# Mutating a helical minibinder against a DUF2384 protein

The starting design is a 71-residue minibinder that sets two of its helices against a mostly helical patch on a DUF2384 domain-containing protein from Chitinophaga barathri.

Target sequence: MQQYKEEKDYSFNTVEAILRFQRLNFLQKIAVIRKGVTKEQLKQFKTAAGLDYPTIARLMSITPRYLHMKKSNDRFRQAMSDSIISIIDLYGFGYDHFNDPPFFNKWIKIGSPEKKYIPPIDYCDTMVGREEVKREIINIAYEKLSLPK

Starting binder: QYDFTPQELAALAHMIKFLREYKKKKDDKSADEVFKEFVKSFEKDTGEKLNPEDYKLAKKLFKKALKRIRQ

This is the structural model for those sequences.
């Protein structure tokens, strides 16, 4: 009898799926990373988040050609899977705390009109940048609490 | 506000969700009473207590947000 049940591949095809993933404990997320993310899982996230492959490639620090060569069931190596899962987790964090997925999808690409920031997504290819984007998400969400809607 | 520690960010994240739900209520509890409910909710969810510095900062930010919600 197995002590640990084999994990089915998580779906990332909807905002709700991304939110469910964000709520997993760290051991569950590590298991997904170590198993390796499939190109199909990445495609699901890309579509749900409204991203394109050049942007995904930039976030993963790889070429778009590398992504195109992968087949649907191919798994990314652990370092790449960690990068993918870190980005998905950040999106889940943003969806959760903004409570407005279309607004988050727009905001991460263009930032705030009142501020002279590089678009937040342009920082998301690094761990340090993703942590800064989480801080920005929290600050904006806190400020929005006082708004009527 | 970009300089929050990880513990401060965790408290703020919980506060945002707590106040979002609280915003749906109409009650007349004092800000101190509602803040104590927040602290209990945070400690139950995380299993850790806020240190005195984080408690003081959290209280200030919580009361500011609550006052604006009630306007």
């Amino acid at each position: 009898m197995q002590q640990y049940k084999e994990e089915k591949d998580y779906s990332f095809n909807t905002v709700e799926a991304i939110l469910r993933f964000q709520r997993l404990n760290f051991l569950q997320k590590i298991a997904v990373i170590r198993k390796g993310v499939t190109k199909e899982q990445l495609k699901q996230f890309k579509t749900a988040a409204g991203l394109d492959y050049p942007t995904i490639a930039r976030l993963m620090s790889i070429t778009p050609r590398y992504l195109h060569m992968k087949k649907s069931n191919d798994r990314f190596r652990q370092a790449m899977s960690d990068s993918i899962i870190s980005i998905i987790d950040l999106y889940g964090f943003g969806y959760d705390h903004f409570n407005d997925p279309p607004f988050f999808n727009k905001w991460i690409k263009i930032g705030s009109p009142e501020k002279k920031y590089i678009p937040p997504i342009d920082y998301c290819d690094t761990m340090v940048g993703r942590e800064e984007v989480k801080r920005e998400i929290i600050n904006i969400a806190y400020e929005k609490l006082s708004l009527p809607k | 506000q970009y300089d929050f520690t990880p513990q401060e960010l965790a408290a703020l994240a919980h506060m945002i969700k707590f106040l979002r739900e609280y915003k749906k209520k109409k009650d007349d509890k004092s800000a101190d009473e509602v803040f104590k409910e927040f602290v209990k909710s945070f400690e139950k969810d995380t299993g850790e207590k806020l240190n005195p510095e984080d408690y003081k900062l959290a209280k200030k930010l919580f009361k500011k947000a609550l006052k604006r919600i009630r306007q």

Every structure here is a model, and every effect on binding comes from calculation rather than experiment. Residues numbered up to 71 are the binder's, and all higher numbers mentioned are the target's.

Helix 1 supplies most of the contacts. Its L9, L12, I16 and L19 form a nonpolar stripe along the target's R135, I138, A141, Y142 and L145. Beside them, A13 rests on H97, K17 forms a salt bridge with D96, and R20 and K23 hydrogen-bond to the target's backbone. From helix 3, L61 and A65 meet Y142, and R68 lies against S146. Each step mutates the running best, initially this design.

## Q1G

Q1 sits in the binder's N-terminal loop, where its backbone hydrogen-bonds to the target's N139. The binder is altered by Q1G, and its predicted grip on the target stays about as it was.

Glycine keeps no lasting contact, so the original bond probably contributes little, as is common at a mobile chain end. The starting design remains the running best.

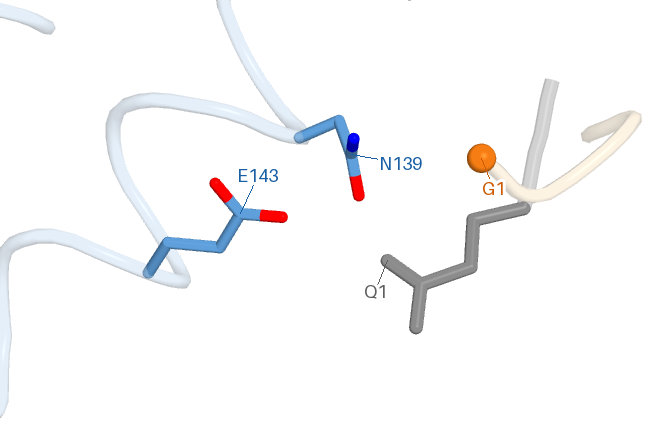
Q1G near the target's N139 and E143, with the old side chain in gray, the new one in orange and target residues in blue. In every panel, a dashed line is a polar contact in that particular model; the text follows the consensus of the predictions, so the two can differ.

## R20V

R20, on helix 1, hydrogen-bonds to the backbone of H97 and leans on N99. Versus the running best, R20V is predicted to bind worse.

The variant cannot be placed on the target with confidence, so there are no new contacts to read. Valine is short and has no side-chain donor, which suggests that the site needs arginine's reach and hydrogen bonding. R20 stays.

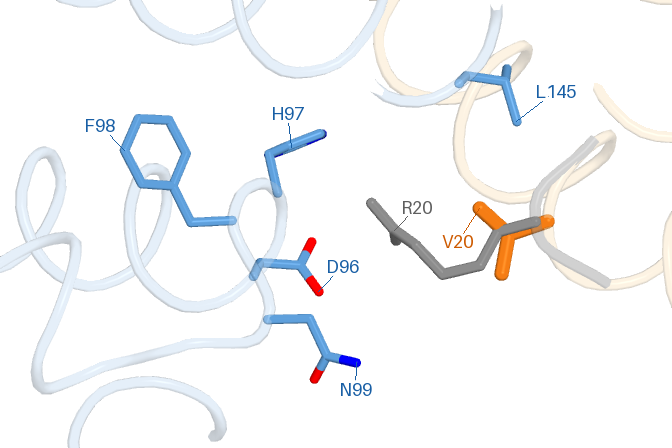
R20V with the target's D96, H97, F98, N99 and L145.

## A65K

A65, on helix 3, puts its methyl group against the target's Y142. Provided A65K is present, the binder's hold on the target is expected to tighten.

The lysine lies along Y142, L145 and S146, and hydrogen-bonds to both S146 and the backbone of Y142. It likely suits this mixed surface because its methylenes cover nonpolar atoms while its amine reaches polar partners. A65K joins the running best.

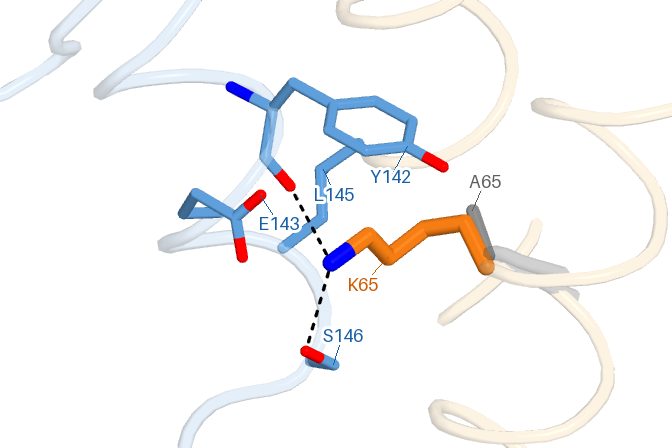
A65K with the target's Y142, E143, L145 and S146.

## L9V+I16Y

Both positions belong to the nonpolar stripe of helix 1. L9 covers R135 and I138, while I16 nestles among I138, A141, Y142 and L145. Think of L9V+I16Y as a large downgrade to predicted binding.

No reliable pose emerges. Tyrosine may be too large for the enclosed space at 16, or valine too short at 9, and the pair does not tell us which matters more. Both are dropped.

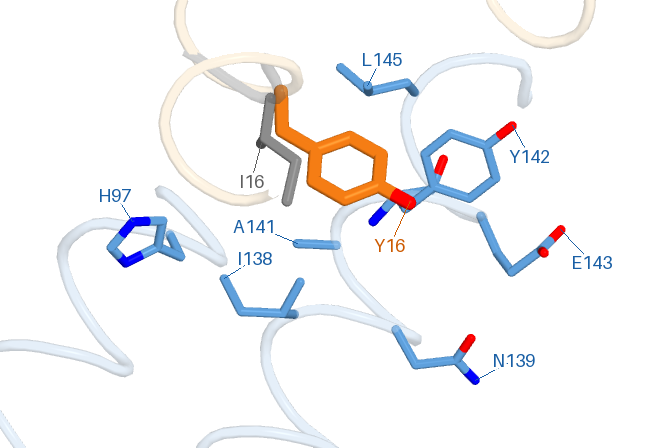
I16Y, with the variant overlaid on the earlier design's pose, among the target's H97, I138, N139, A141, Y142, E143 and L145.

## Q1N+K23H

In the running best, Q1 rests against N139, and K23 on helix 1 hydrogen-bonds to the backbone of L145 and L147. Once Q1N+K23H is made, the modelled interaction with the target is weakened.

The asparagine only grazes N139, and the histidine finds no steady partner. Losing the lysine's bonds is a tempting explanation, but neither mutation is tested alone, so the cause is uncertain. Neither is kept.

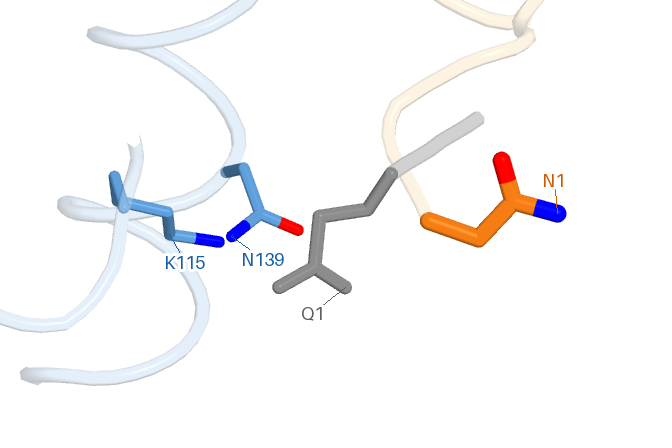
Q1N near the target's K115 and N139.

## I16V

I16 touches I138, A141, Y142 and L145 in the middle of the interface. I16V takes one carbon from this side chain, and the binder's predicted grip is thereby tightened.

Valine stays against A141 and Y142 but no longer reaches I138 or L145, so the contacts alone do not explain the gain. Perhaps isoleucine is a little large here, and valine lets the helix settle while keeping the same branching at the beta carbon. I16V is carried forward alongside A65K.

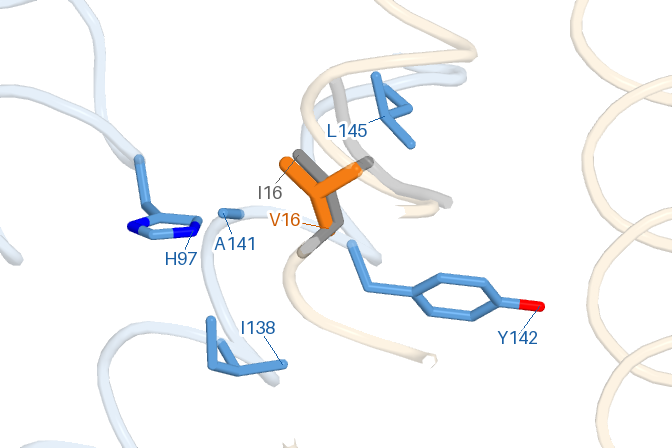
I16V among the target's H97, I138, A141, Y142 and L145.

## V16A+K65S

V16 sits on A141 and Y142. K65 retains its contacts with Y142, L145 and S146, and now also forms a salt bridge with E143. Versus the running best, V16A+K65S is computed to bind far worse.

The model offers no trustworthy placement. Alanine may leave a cavity at 16, and serine has neither the length nor the charge of lysine, but their effects cannot be separated. V16 and K65 stay.

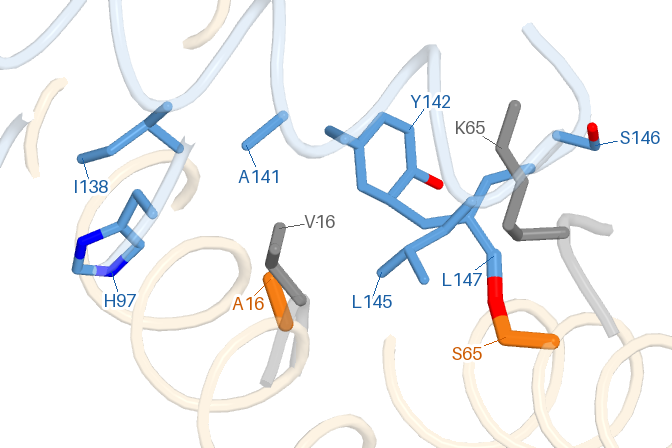
V16A and K65S with the target's H97, I138, A141, Y142, L145, S146 and L147.

## K65L

K65 combines packing on Y142, L145 and S146 with hydrogen bonds and the salt bridge to E143. With K65L present, the binder's hold is expected to loosen sharply.

The pose becomes uncertain. Leucine offers a hydrocarbon surface but no amine, and it probably crowds polar groups that it cannot satisfy. That would also explain why the small alanine was workable here. The lysine is retained.

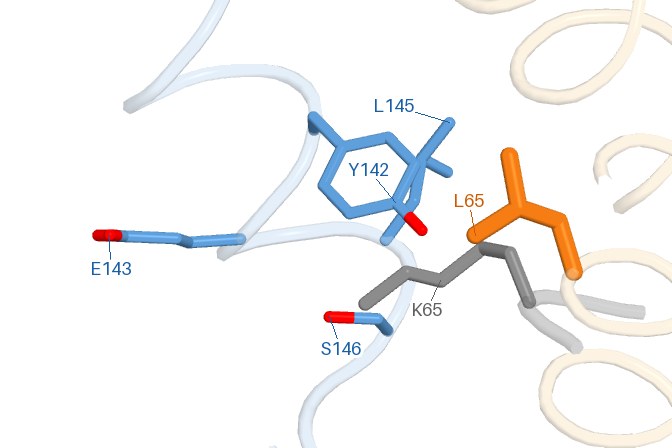
K65L with the target's Y142, E143, L145 and S146.

## I69Q

I69 lies one turn beyond K65 on helix 3 and rests against the target's L145. Think of I69Q as a major downgrade to modelled binding.

The variant has no dependable pose. The likely cost is putting a polar amide where two aliphatic side chains shielded each other from water, although an effect on the binder's own packing is also possible. I69 stays.

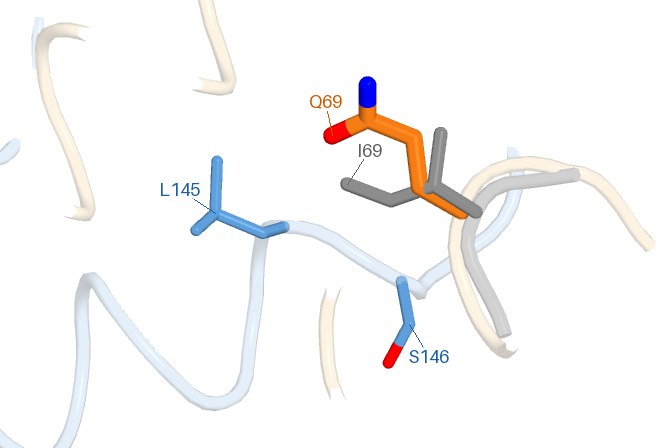
I69Q, with the variant overlaid on the earlier design's pose, beside the target's L145 and S146.

## V16L

V16 fits against the target's A141 and Y142. Once V16L is made, the predicted interaction is severely undermined.

The binder no longer docks convincingly. Leucine has the same volume as the isoleucine that was tolerated here, so size cannot be the whole story. It branches one carbon farther out, which plausibly pushes bulk into the target. Valine is kept.

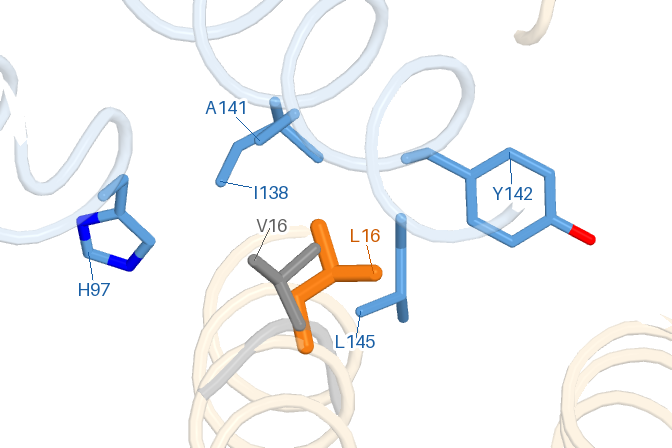
V16L among the target's H97, I138, A141, Y142 and L145.

## V16M

V16M puts a flexible, unbranched chain in place of the valine that meets A141 and Y142. The binder's computed grip is thereby greatly loosened.

Again the placement is unreliable. Flexibility evidently does not make up for length, and the series so far suggests a shallow site that prefers a compact, beta-branched residue. The running best is unchanged.

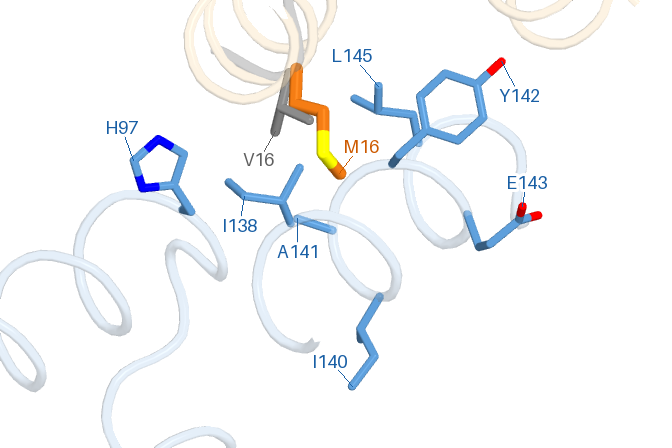
V16M, with the variant overlaid on the earlier design's pose, among the target's H97, I138, I140, A141, Y142, E143 and L145.

## K23I

K23 reaches from helix 1 to the backbone of L145 and L147. Versus the running best, K23I is predicted to bind about equally well.

Isoleucine makes no persistent target contact. Elsewhere, I69 picks up S146 and K65 loses its salt bridge with E143. These shifts may offset one another, but K23's bonds appear dispensable, so their loss alone is a poor explanation for Q1N+K23H. With no clear gain, K23 stays.

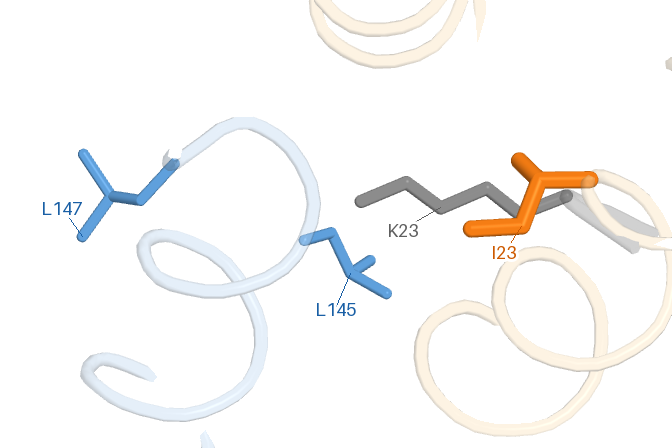
K23I near the target's L145 and L147.

## L12K

L12, in the nonpolar stripe of helix 1, lies against I138 and Y142. Provided L12K is present, the binder's hold is expected to tighten.

Lysine preserves both contacts and adds a hydrogen bond to N139, while K23 lets go of L147. As at 65, a slender hydrocarbon stem seems to do the packing while the tip finds a polar neighbour. L12K joins I16V and A65K in the running best.

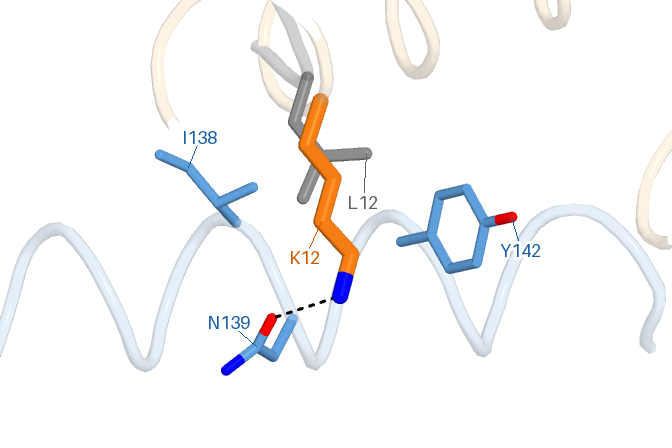
L12K with the target's I138, N139 and Y142.

## F4L+R68Q

F4, in the N-terminal loop, just brushes N139, and R68 on helix 3 now makes only glancing contact with S146. Think of F4L+R68Q as an upgrade to predicted binding.

L4 has no regular contact with the target, whereas Q68 hydrogen-bonds to S146. The backbone of A13 also gains a hydrogen bond to H97, and L61 regains its packing on Y142. The shorter amide may be better placed for the serine than arginine was, but neither mutation can be credited alone. Both are carried forward.

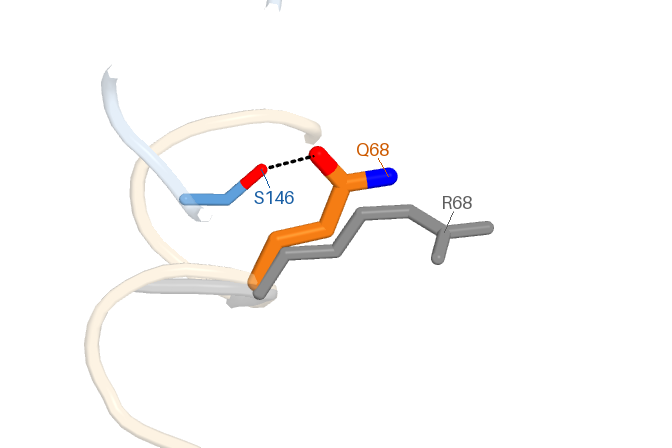
R68Q beside the target's S146.

## K12Y

K12 lies across I138 and Y142 and hydrogen-bonds to N139. Once K12Y is made, the modelled interaction is substantially undermined.

Locally the tyrosine looks fine, since it keeps those contacts and also packs against N139, and K23 recovers its bond to L147. However, A13 loses its hydrogen bond to H97, M15 leaves Y142, and V16 loses a contact it had acquired with H97. The rigid ring probably wedges helix 1 out of position in a way that leucine and lysine do not. K12 stays.

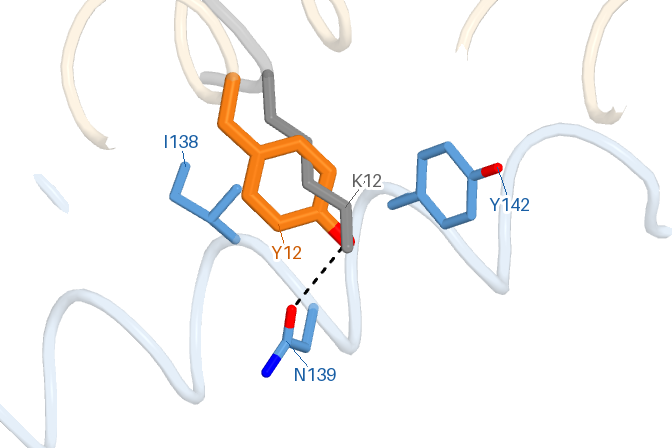
K12Y with the target's I138, N139 and Y142.

## K65I

K65 rests on Y142 and L145, pairs with E143, and hydrogen-bonds to S146 and the backbone of Y142. The binder is altered by K65I, and its predicted grip is much weakened.

No convincing pose remains. Like leucine, isoleucine brings branched bulk with nothing to offer the polar groups, so the beta branching that suits position 16 does not appear to help here. K65 is retained.

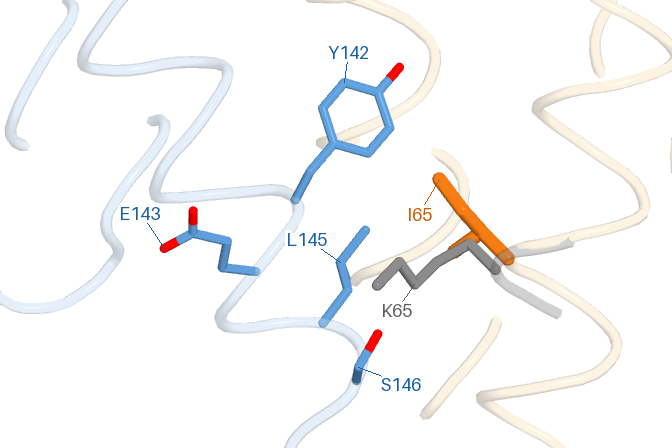
K65I with the target's Y142, E143, L145 and S146.

## The resulting design

The best design overall carries F4L+L12K+I16V+A65K+R68Q. It is predicted to bind far better than the start, and its interface is modelled with confidence.

Final binder: QYDLTPQELAAKAHMVKFLREYKKKKDDKSADEVFKEFVKSFEKDTGEKLNPEDYKLAKKLFKKKLKQIRQ

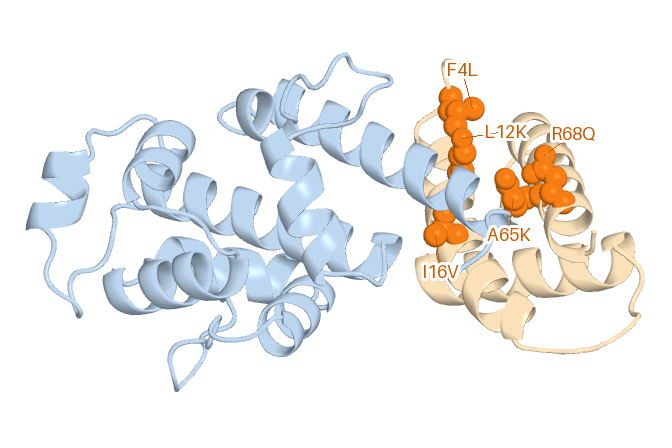
The whole final complex, with the target in pale blue, the binder in pale orange and the side chains that differ from the start as orange spheres.

## What this target wants from a binder

The predictions favor a binder that surrounds the target's Y142 from two helices, using K12, M15 and V16 on helix 1 and L61 and K65 on helix 3. At 16 they favor a compact, beta-branched side chain, with valine ahead of isoleucine. At 12 and 65 they favor lysine, whose stem can pack while its amine reaches N139 from the former position and E143, S146 and the Y142 backbone from the latter.

Around this centre, the models favor keeping I69 against L145 and R20 within reach of the D96 and H97 backbone. Glutamine at 68 looks suited to S146, though it is only tested together with F4L. L9, A13, L19 and the K17 salt bridge to D96 persist in the interface, but none is tested alone. Positions 1 and 23 each tolerate a substitution that removes their contacts, yet Q1N+K23H shows that they cannot be changed freely.

The predictions argue against leucine or methionine at 16, tyrosine at 12, branched hydrophobic residues at 65, valine at 20 and glutamine at 69. Above all, they favor side chains that let both helices stay seated over larger ones that merely add local contact.